Scientist: The target is a circadian clock KaiB family protein from a Calditrichota bacterium, and the binder is an 84-residue minibinder.

Target sequence: MDNQKQIKYHFTLYILGLSVNSQNSLYNLKQMCELYLKDDYLMEIVDVLENPELAETEKILATPTLVIHKPGPVKRLVGDLGNWDRLIELLGIDI

Starting binder: MDENLELKAEMQVGDEALQIYFDKETNSFIVYNPETNSGVKFKKTKRGIEFILIYLFIVAELGKVPKTKEDYEEIEELVEKLAQ

Predicted starting complex, target first:
């Protein structure tokens, strides 16, 4: 990896278990990243069933929850990730 | 990246490659695209590994790293067929 380039967008998607809905949420988010962010992003995927301490520390009360670490300040989107206009607004993307 | 990242695998897809790194600091795998300097990171767990395998399988079936809206529409079709 080229460690001279910095990550501009960093976010974590918290999901519950392995399901078609969890997989669809992942691909929908990946699609949004490729269409609107394009470069310099890091997406983390955390299954709360396998990572209960992390979910507790981060105060994840519902799934799916998207936590946006960069750009700051930290933001959260709970629920339906199919609304890209809301995601674009929270990420500060100028379309 | 740094010394905590170990390259574990590389898959050539069309004209580009996806690289699989293991991050020792976070005990996680990263599916990295060097063309875009972007990645998806999963904890080294059964589910995390399953997500990676499913993603790599889909990309292999598609024959390209998806980038356009049309590419993602193809993925949606493929996933629906596989889930039947």
């Amino acid at each position: 990896m080229d460690n001279q380039k910095q990550i501009k967008y960093h976010f974590t998607l918290y999901i519950l278990g392995l399901s078609v809905n969890s997989q669809n949420s992942l691909y929908n988010l990946k699609q949004m990243c490729e269409l609107y962010l394009k470069d310099d992003y890091l997406m983390e995927i955390v299954d709360v069933l396998e990572n209960p301490e992390l979910a507790e520390t981060e105060k994840i009360l519902a799934t799916p929850t998207l936590v946006i670490h960069k750009p700051g300040p930290v933001k959260r989107l709970v629920g339906d990730l199919g609304n890209w206009d809301r995601l674009i607004e929270l990420l500060g993307i100028d379309i | 990246m740094d010394e905590n990242l170990e390259l574990k695998a590389e898959m050539q897809v069309g004209d580009e490659a996806l690289q699989i790194y293991f991050d020792k600091e976070t005990n996680s795998f990263i599916v990295y695209n060097p063309e875009t300097n972007s990645g998806v990171k999963f904890k080294k767990t059964k589910r995390g590994i399953e997500f990676i395998l499913i993603y790599l399988f889909i990309v292999a079936e598609l024959g390209k790293v998806p980038k356009t809206k049309e590419d993602y529409e193809e993925i949606e079709e493929l996933v629906e067929k596989l889930a039947q």

Where do they meet?

Colleague: Along the target strand around Y41 to I45, the helix face from S22 to E34, and nearby loops. The binder's fourth strand pairs with that strand, and its helices lie alongside. Every structure and binding effect here is a model prediction, not an experimental finding.

Scientist: The first round is M1G+Y55H. Binder M1, in a loop, grazes target M1 and N3, while helical Y55 brushes target K30. What happens?

Colleague: It comes out far behind in the prediction, with no reliable placement on the target. Such light contacts don't explain that, and either swap could be responsible.

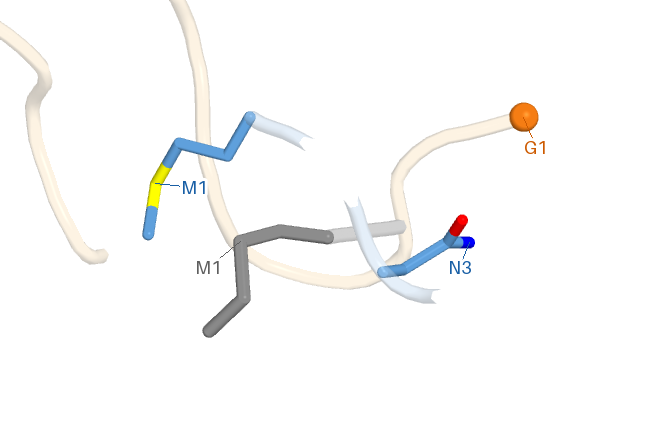
M1G beside target M1 and N3, with the old side chain in gray, the new in orange and target residues in blue. Throughout, dashed lines are the polar contacts of just the one model drawn; the text counts only contacts that most of the models share.

Scientist: What about T45Y+Y72F? Loop residue T45 hydrogen-bonds to target E50, and Y72, in the second helix, rests against target K30, Q31 and E34.

Colleague: The modelled interaction gets much weaker, and the binding geometry becomes uncertain. Crowding at 45 or losing the hydroxyl at 72 might be the cause.

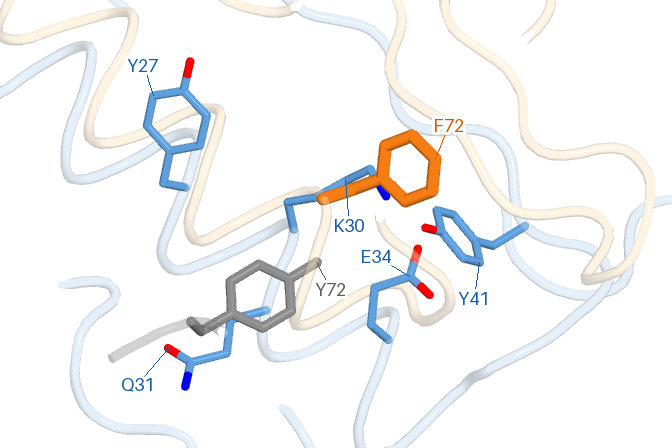
Y72F with target Y27, K30, Q31, E34 and Y41.

Scientist: F42I+K43G changes the pairing strand, where F42 leans on target I45 and K43 skims target I45, N51 and L54. How does it fare?

Colleague: It is far inferior by the score and has no dependable docking. A smaller side chain beside a flexible glycine may loosen the strand.

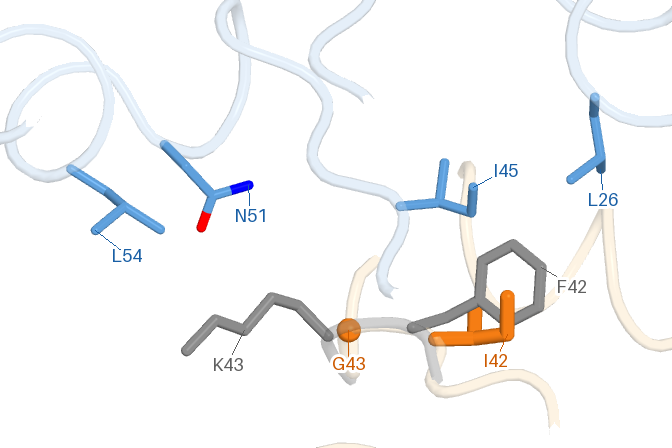
F42I+K43G with target L26, I45, N51 and L54.

Scientist: And M1L+Y72Q? Again, M1 grazes the target's N-terminus, and Y72 lies against target K30, Q31 and E34.

Colleague: That lands far behind in the prediction, without a trustworthy complex. Glutamine gives up the ring's broad surface, though this pair alone can't assign blame.

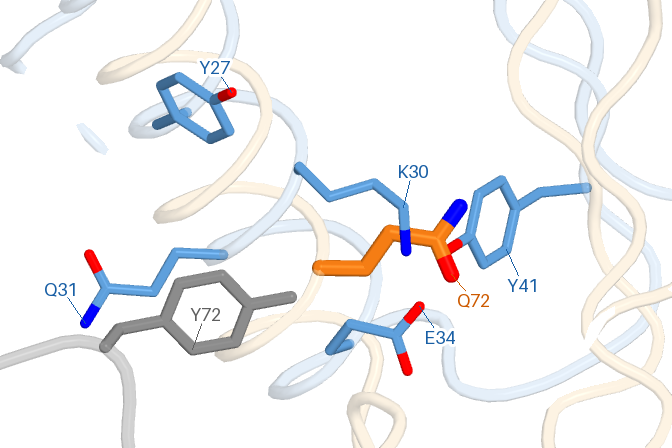
Y72Q with target Y27, K30, Q31, E34 and Y41.

Scientist: What does M1L do by itself, replacing that methionine near target M1 and N3?

Colleague: The modelled interaction gets much stronger, making this the current lead and implicating Y72Q in the previous round. L1 has no lasting target contact. Elsewhere, binder E16 gains a salt bridge to target K30, despite nearing the like-charged target E34, and binder E50 meets target L18. Binder Y21 lets go of target M1, and Y72 of target Q31. The benefit seems indirect, perhaps a shift in seating.

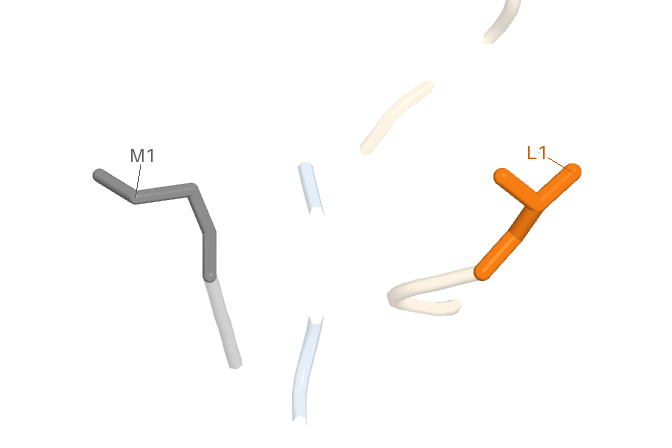
M1L, with no target residue near enough to draw.

Scientist: With L1 carried forward, what about G39A? That strand glycine makes backbone hydrogen bonds with target Y41 and M43.

Colleague: By the score it is far inferior, and the model can't settle on a placement. Even a methyl may crowd the pairing, or the strand may need glycine's backbone freedom.

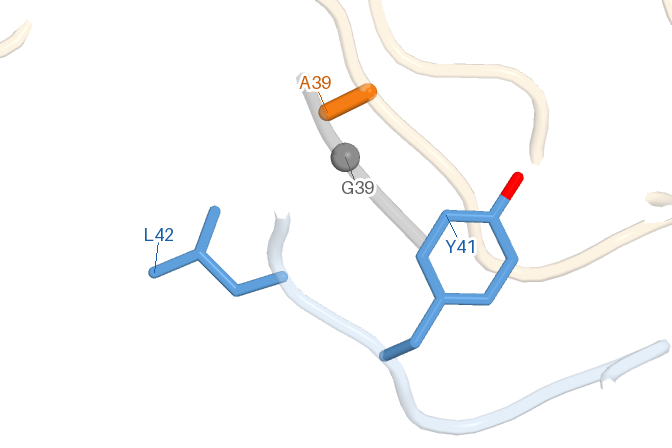
G39A with target Y41 and L42.

Scientist: I49L+F51Y alters the first helix. I49 has no regular target partner, while F51 nestles against target I15, G17, L18 and S22. The result?

Colleague: It falls far behind the current lead in the prediction, with no credible docking. One swap reshapes a side chain and the other adds a hydroxyl, but their effects aren't separable here.

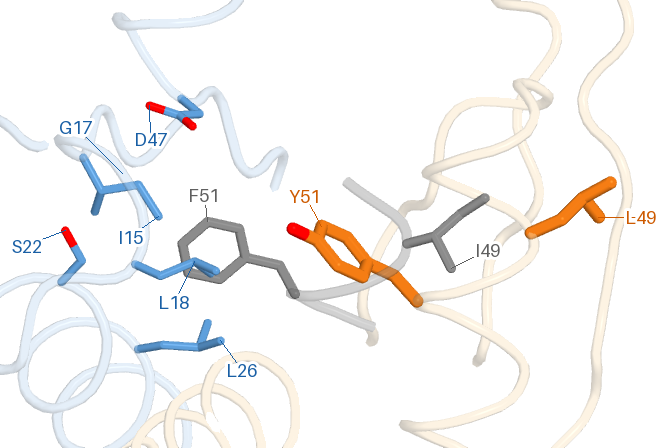
I49L+F51Y with target I15, G17, L18, S22, L26 and D47.

Scientist: And G39A+F51Y, changing both the glycine paired with the target strand and the ring beside target I15 and L18?

Colleague: The modelled interaction is much weaker, and the arrangement is unresolved. G39A does that alone, so this says little about tyrosine.

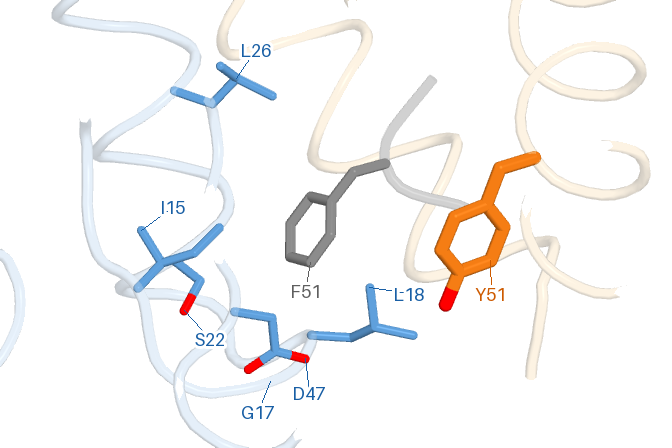
F51Y with target I15, G17, L18, S22, L26 and D47.

Scientist: G39Y puts a ring where glycine bonds to the backbone of target Y41 and M43. What follows?

Colleague: It is far inferior by the score, with no convincing fit. Small and large replacements both suffer, which suggests a need for glycine itself.

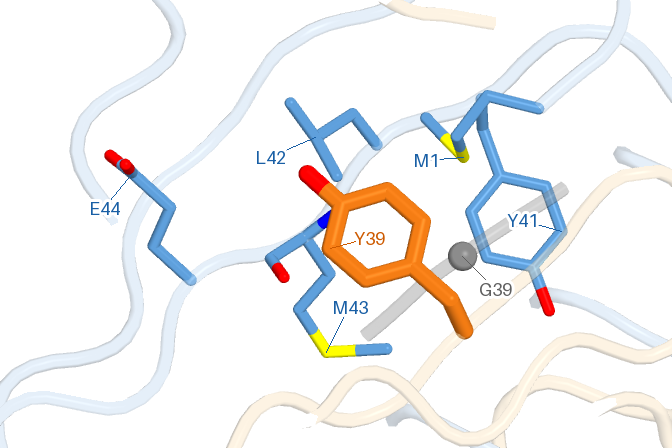
G39Y with target M1, Y41, L42, M43 and E44.

Scientist: How about F51Y alone, at the ring touching target I15, G17, L18 and S22?

Colleague: The prediction puts it far behind, and its position on the target is uncertain. The hydroxyl is enough to upset this particular binder, though the contacts don't show why.

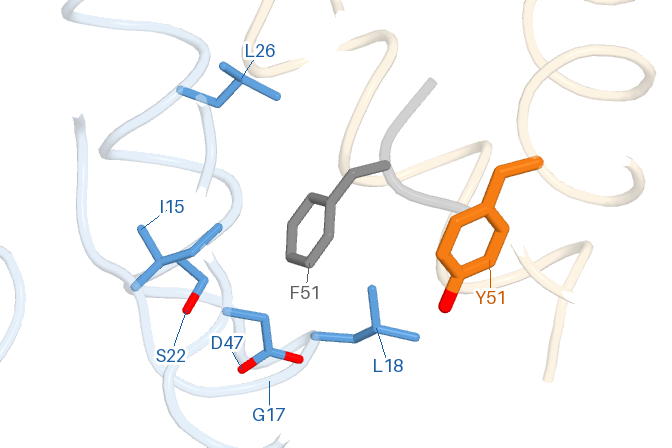
F51Y with target I15, G17, L18, S22, L26 and D47.

Scientist: G39A+A60L combines the glycine paired with target Y41 and M43 and a first-helix alanine that makes no consistent target contact. How does that do?

Colleague: The modelled interaction weakens greatly, leaving no reliable complex. L60 doesn't offset G39A, and its own effect is unknown.

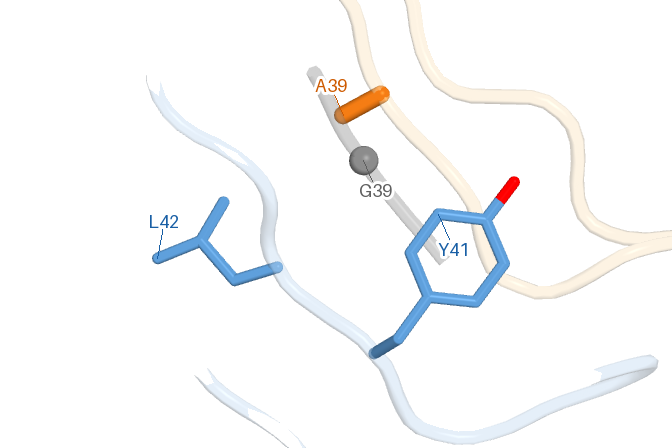
G39A with target Y41 and L42.

Scientist: What about A9G, in the first strand, where alanine has no persistent contact with the target?

Colleague: It comes out far behind in the prediction and lacks a clear binding position. Contacts offer no explanation, but glycine may destabilize the binder's own sheet.

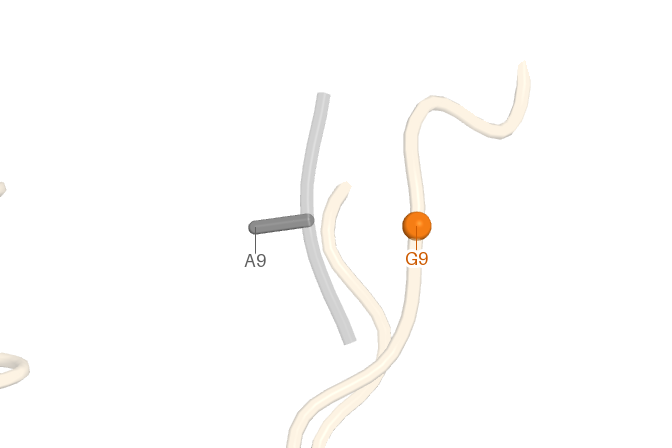
A9G, with no target residue near enough to draw.

Scientist: Then S38Y+G39L? S38 hydrogen-bonds to the backbone of target D40 and touches target Y41, while G39 pairs with target Y41 and M43.

Colleague: Far inferior by the score, with no dependable placement. That fits the apparent need for G39, so S38Y can't be judged separately.

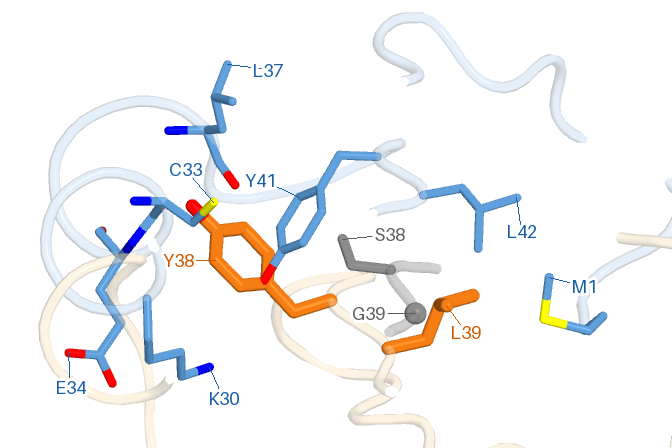
S38Y+G39L with target M1, K30, C33, E34, L37, Y41 and L42.

Scientist: In N37I+V59E, strand residue N37 touches target K5 and hydrogen-bonds to target D40, while helical V59 brushes target K30. What is predicted?

Colleague: A much weaker modelled interaction, with uncertain docking. Isoleucine can't make asparagine's side-chain hydrogen bonds, and glutamate puts charge at a hydrophobic position. Either could matter.

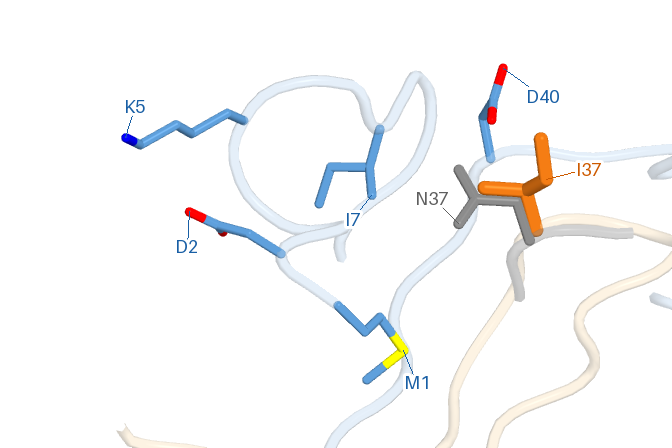
N37I with target M1, D2, K5, I7 and D40.

Scientist: And F51Y+D71A? F51 sits against target I15, G17, L18 and S22, and D71, in the second helix, has no regular target partner.

Colleague: It comes out far ahead in the prediction and becomes the current lead. Y51 hydrogen-bonds to the backbone of target G17 and touches target I15, G17, L18, Q23, L26 and I45. A71 still has no lasting target contact. Since F51Y alone does badly, D71A makes the difference when tyrosine is present, perhaps by steadying its helix or removing an awkward charge. D71A is untested alone, so we can't say tyrosine is needed.

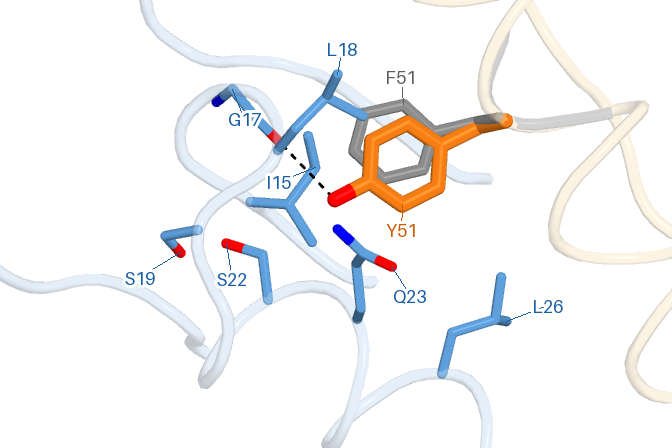
F51Y with target I15, G17, L18, S19, S22, Q23 and L26.

Scientist: Building on L1, Y51 and A71, what about K46R+I58V in the first helix? K46 skims target E50, and I58 presses against target L26, Y27 and K30.

Colleague: It is inferior by the score. R46 still only skims target E50, while V58 keeps target Y27 and K30 but loses L26. Valine's shorter reach is a plausible cause, though the swaps aren't isolated.

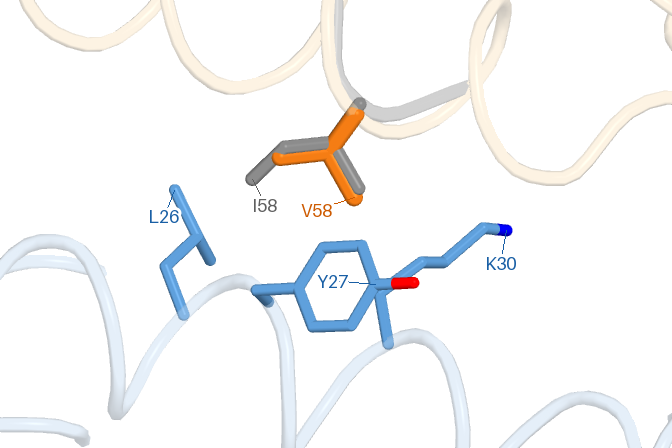
I58V with target L26, Y27 and K30.

Scientist: How does E16D+E61I fare? Strand residue E16 forms the salt bridge with target K30, and helical E61 has no consistent target contact.

Colleague: The modelled interaction gets far weaker, and no placement is reliable. Aspartate may be too short for the bridge, or isoleucine may disturb the helix surface.

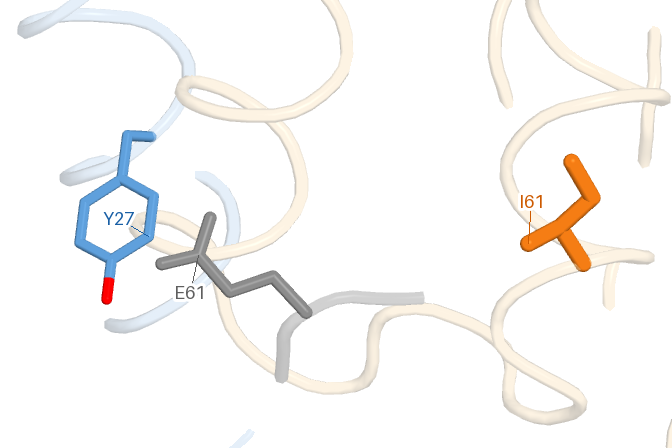
E61I with target Y27.

Scientist: What about Y51R? The tyrosine bonds to target G17's backbone and also touches target I15, L18, Q23, L26 and I45.

Colleague: It comes out behind in the prediction. R51 keeps the G17 hydrogen bond and touches target I15 and L18, but loses Q23, L26 and I45. It gains a salt bridge to target D47, while binder R47 loses its own bridge there and its backbone hydrogen bond to target E50. Arginine seems to displace an existing partner while covering less hydrophobic surface.

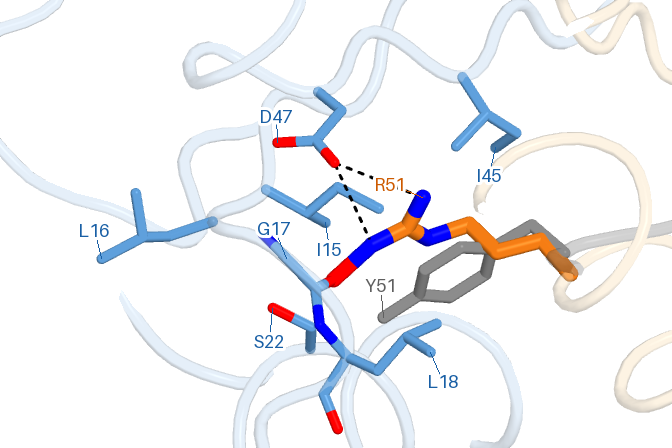
Y51R with target I15, L16, G17, L18, S22, I45 and D47.

Scientist: Which design is best overall?

Colleague: M1L+F51Y+D71A, which is far superior to the start by the score and has a confidently predicted interface.

Its sequence: LDENLELKAEMQVGDEALQIYFDKETNSFIVYNPETNSGVKFKKTKRGIEYILIYLFIVAELGKVPKTKEAYEEIEELVEKLAQ

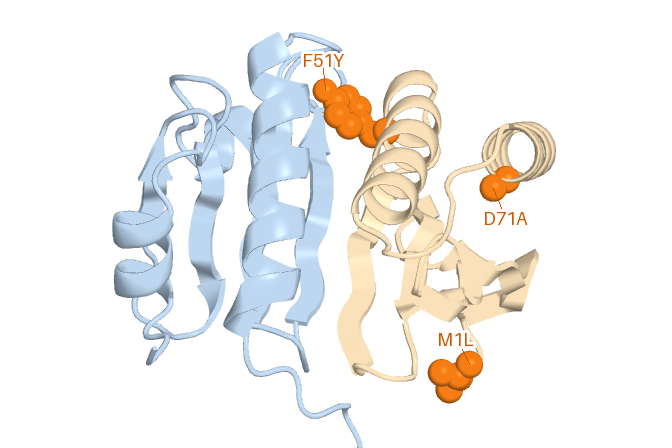
The final complex, with the target in pale blue, the binder in pale orange and side chains that differ from the start as orange spheres.

Scientist: So what does this target want from a binder?

Colleague: The predictions favor a strand, binder T36 to F42, running along target D39 to I45, with glycine at 39. They favor an aromatic ring at binder 51 against target I15 and L18, with tyrosine succeeding only alongside A71. Binder Y55, I58 and L62 cover the target helix around L26, Y27 and K30, where the longer isoleucine seems preferable to valine.

Around that core, the best model pairs binder E16 with target K30 and binder R47 with target D47, and keeps hydrogen bonds from binder N37 to target D40 and binder T45 to target E50. Those residues are untested singly. Positions without lasting target contacts count too, with leucine favored at 1 and alanine at 9. The predictions argue against a side chain at 39, glycine at 9, glutamine at 72, and an arginine at 51 competing for target D47.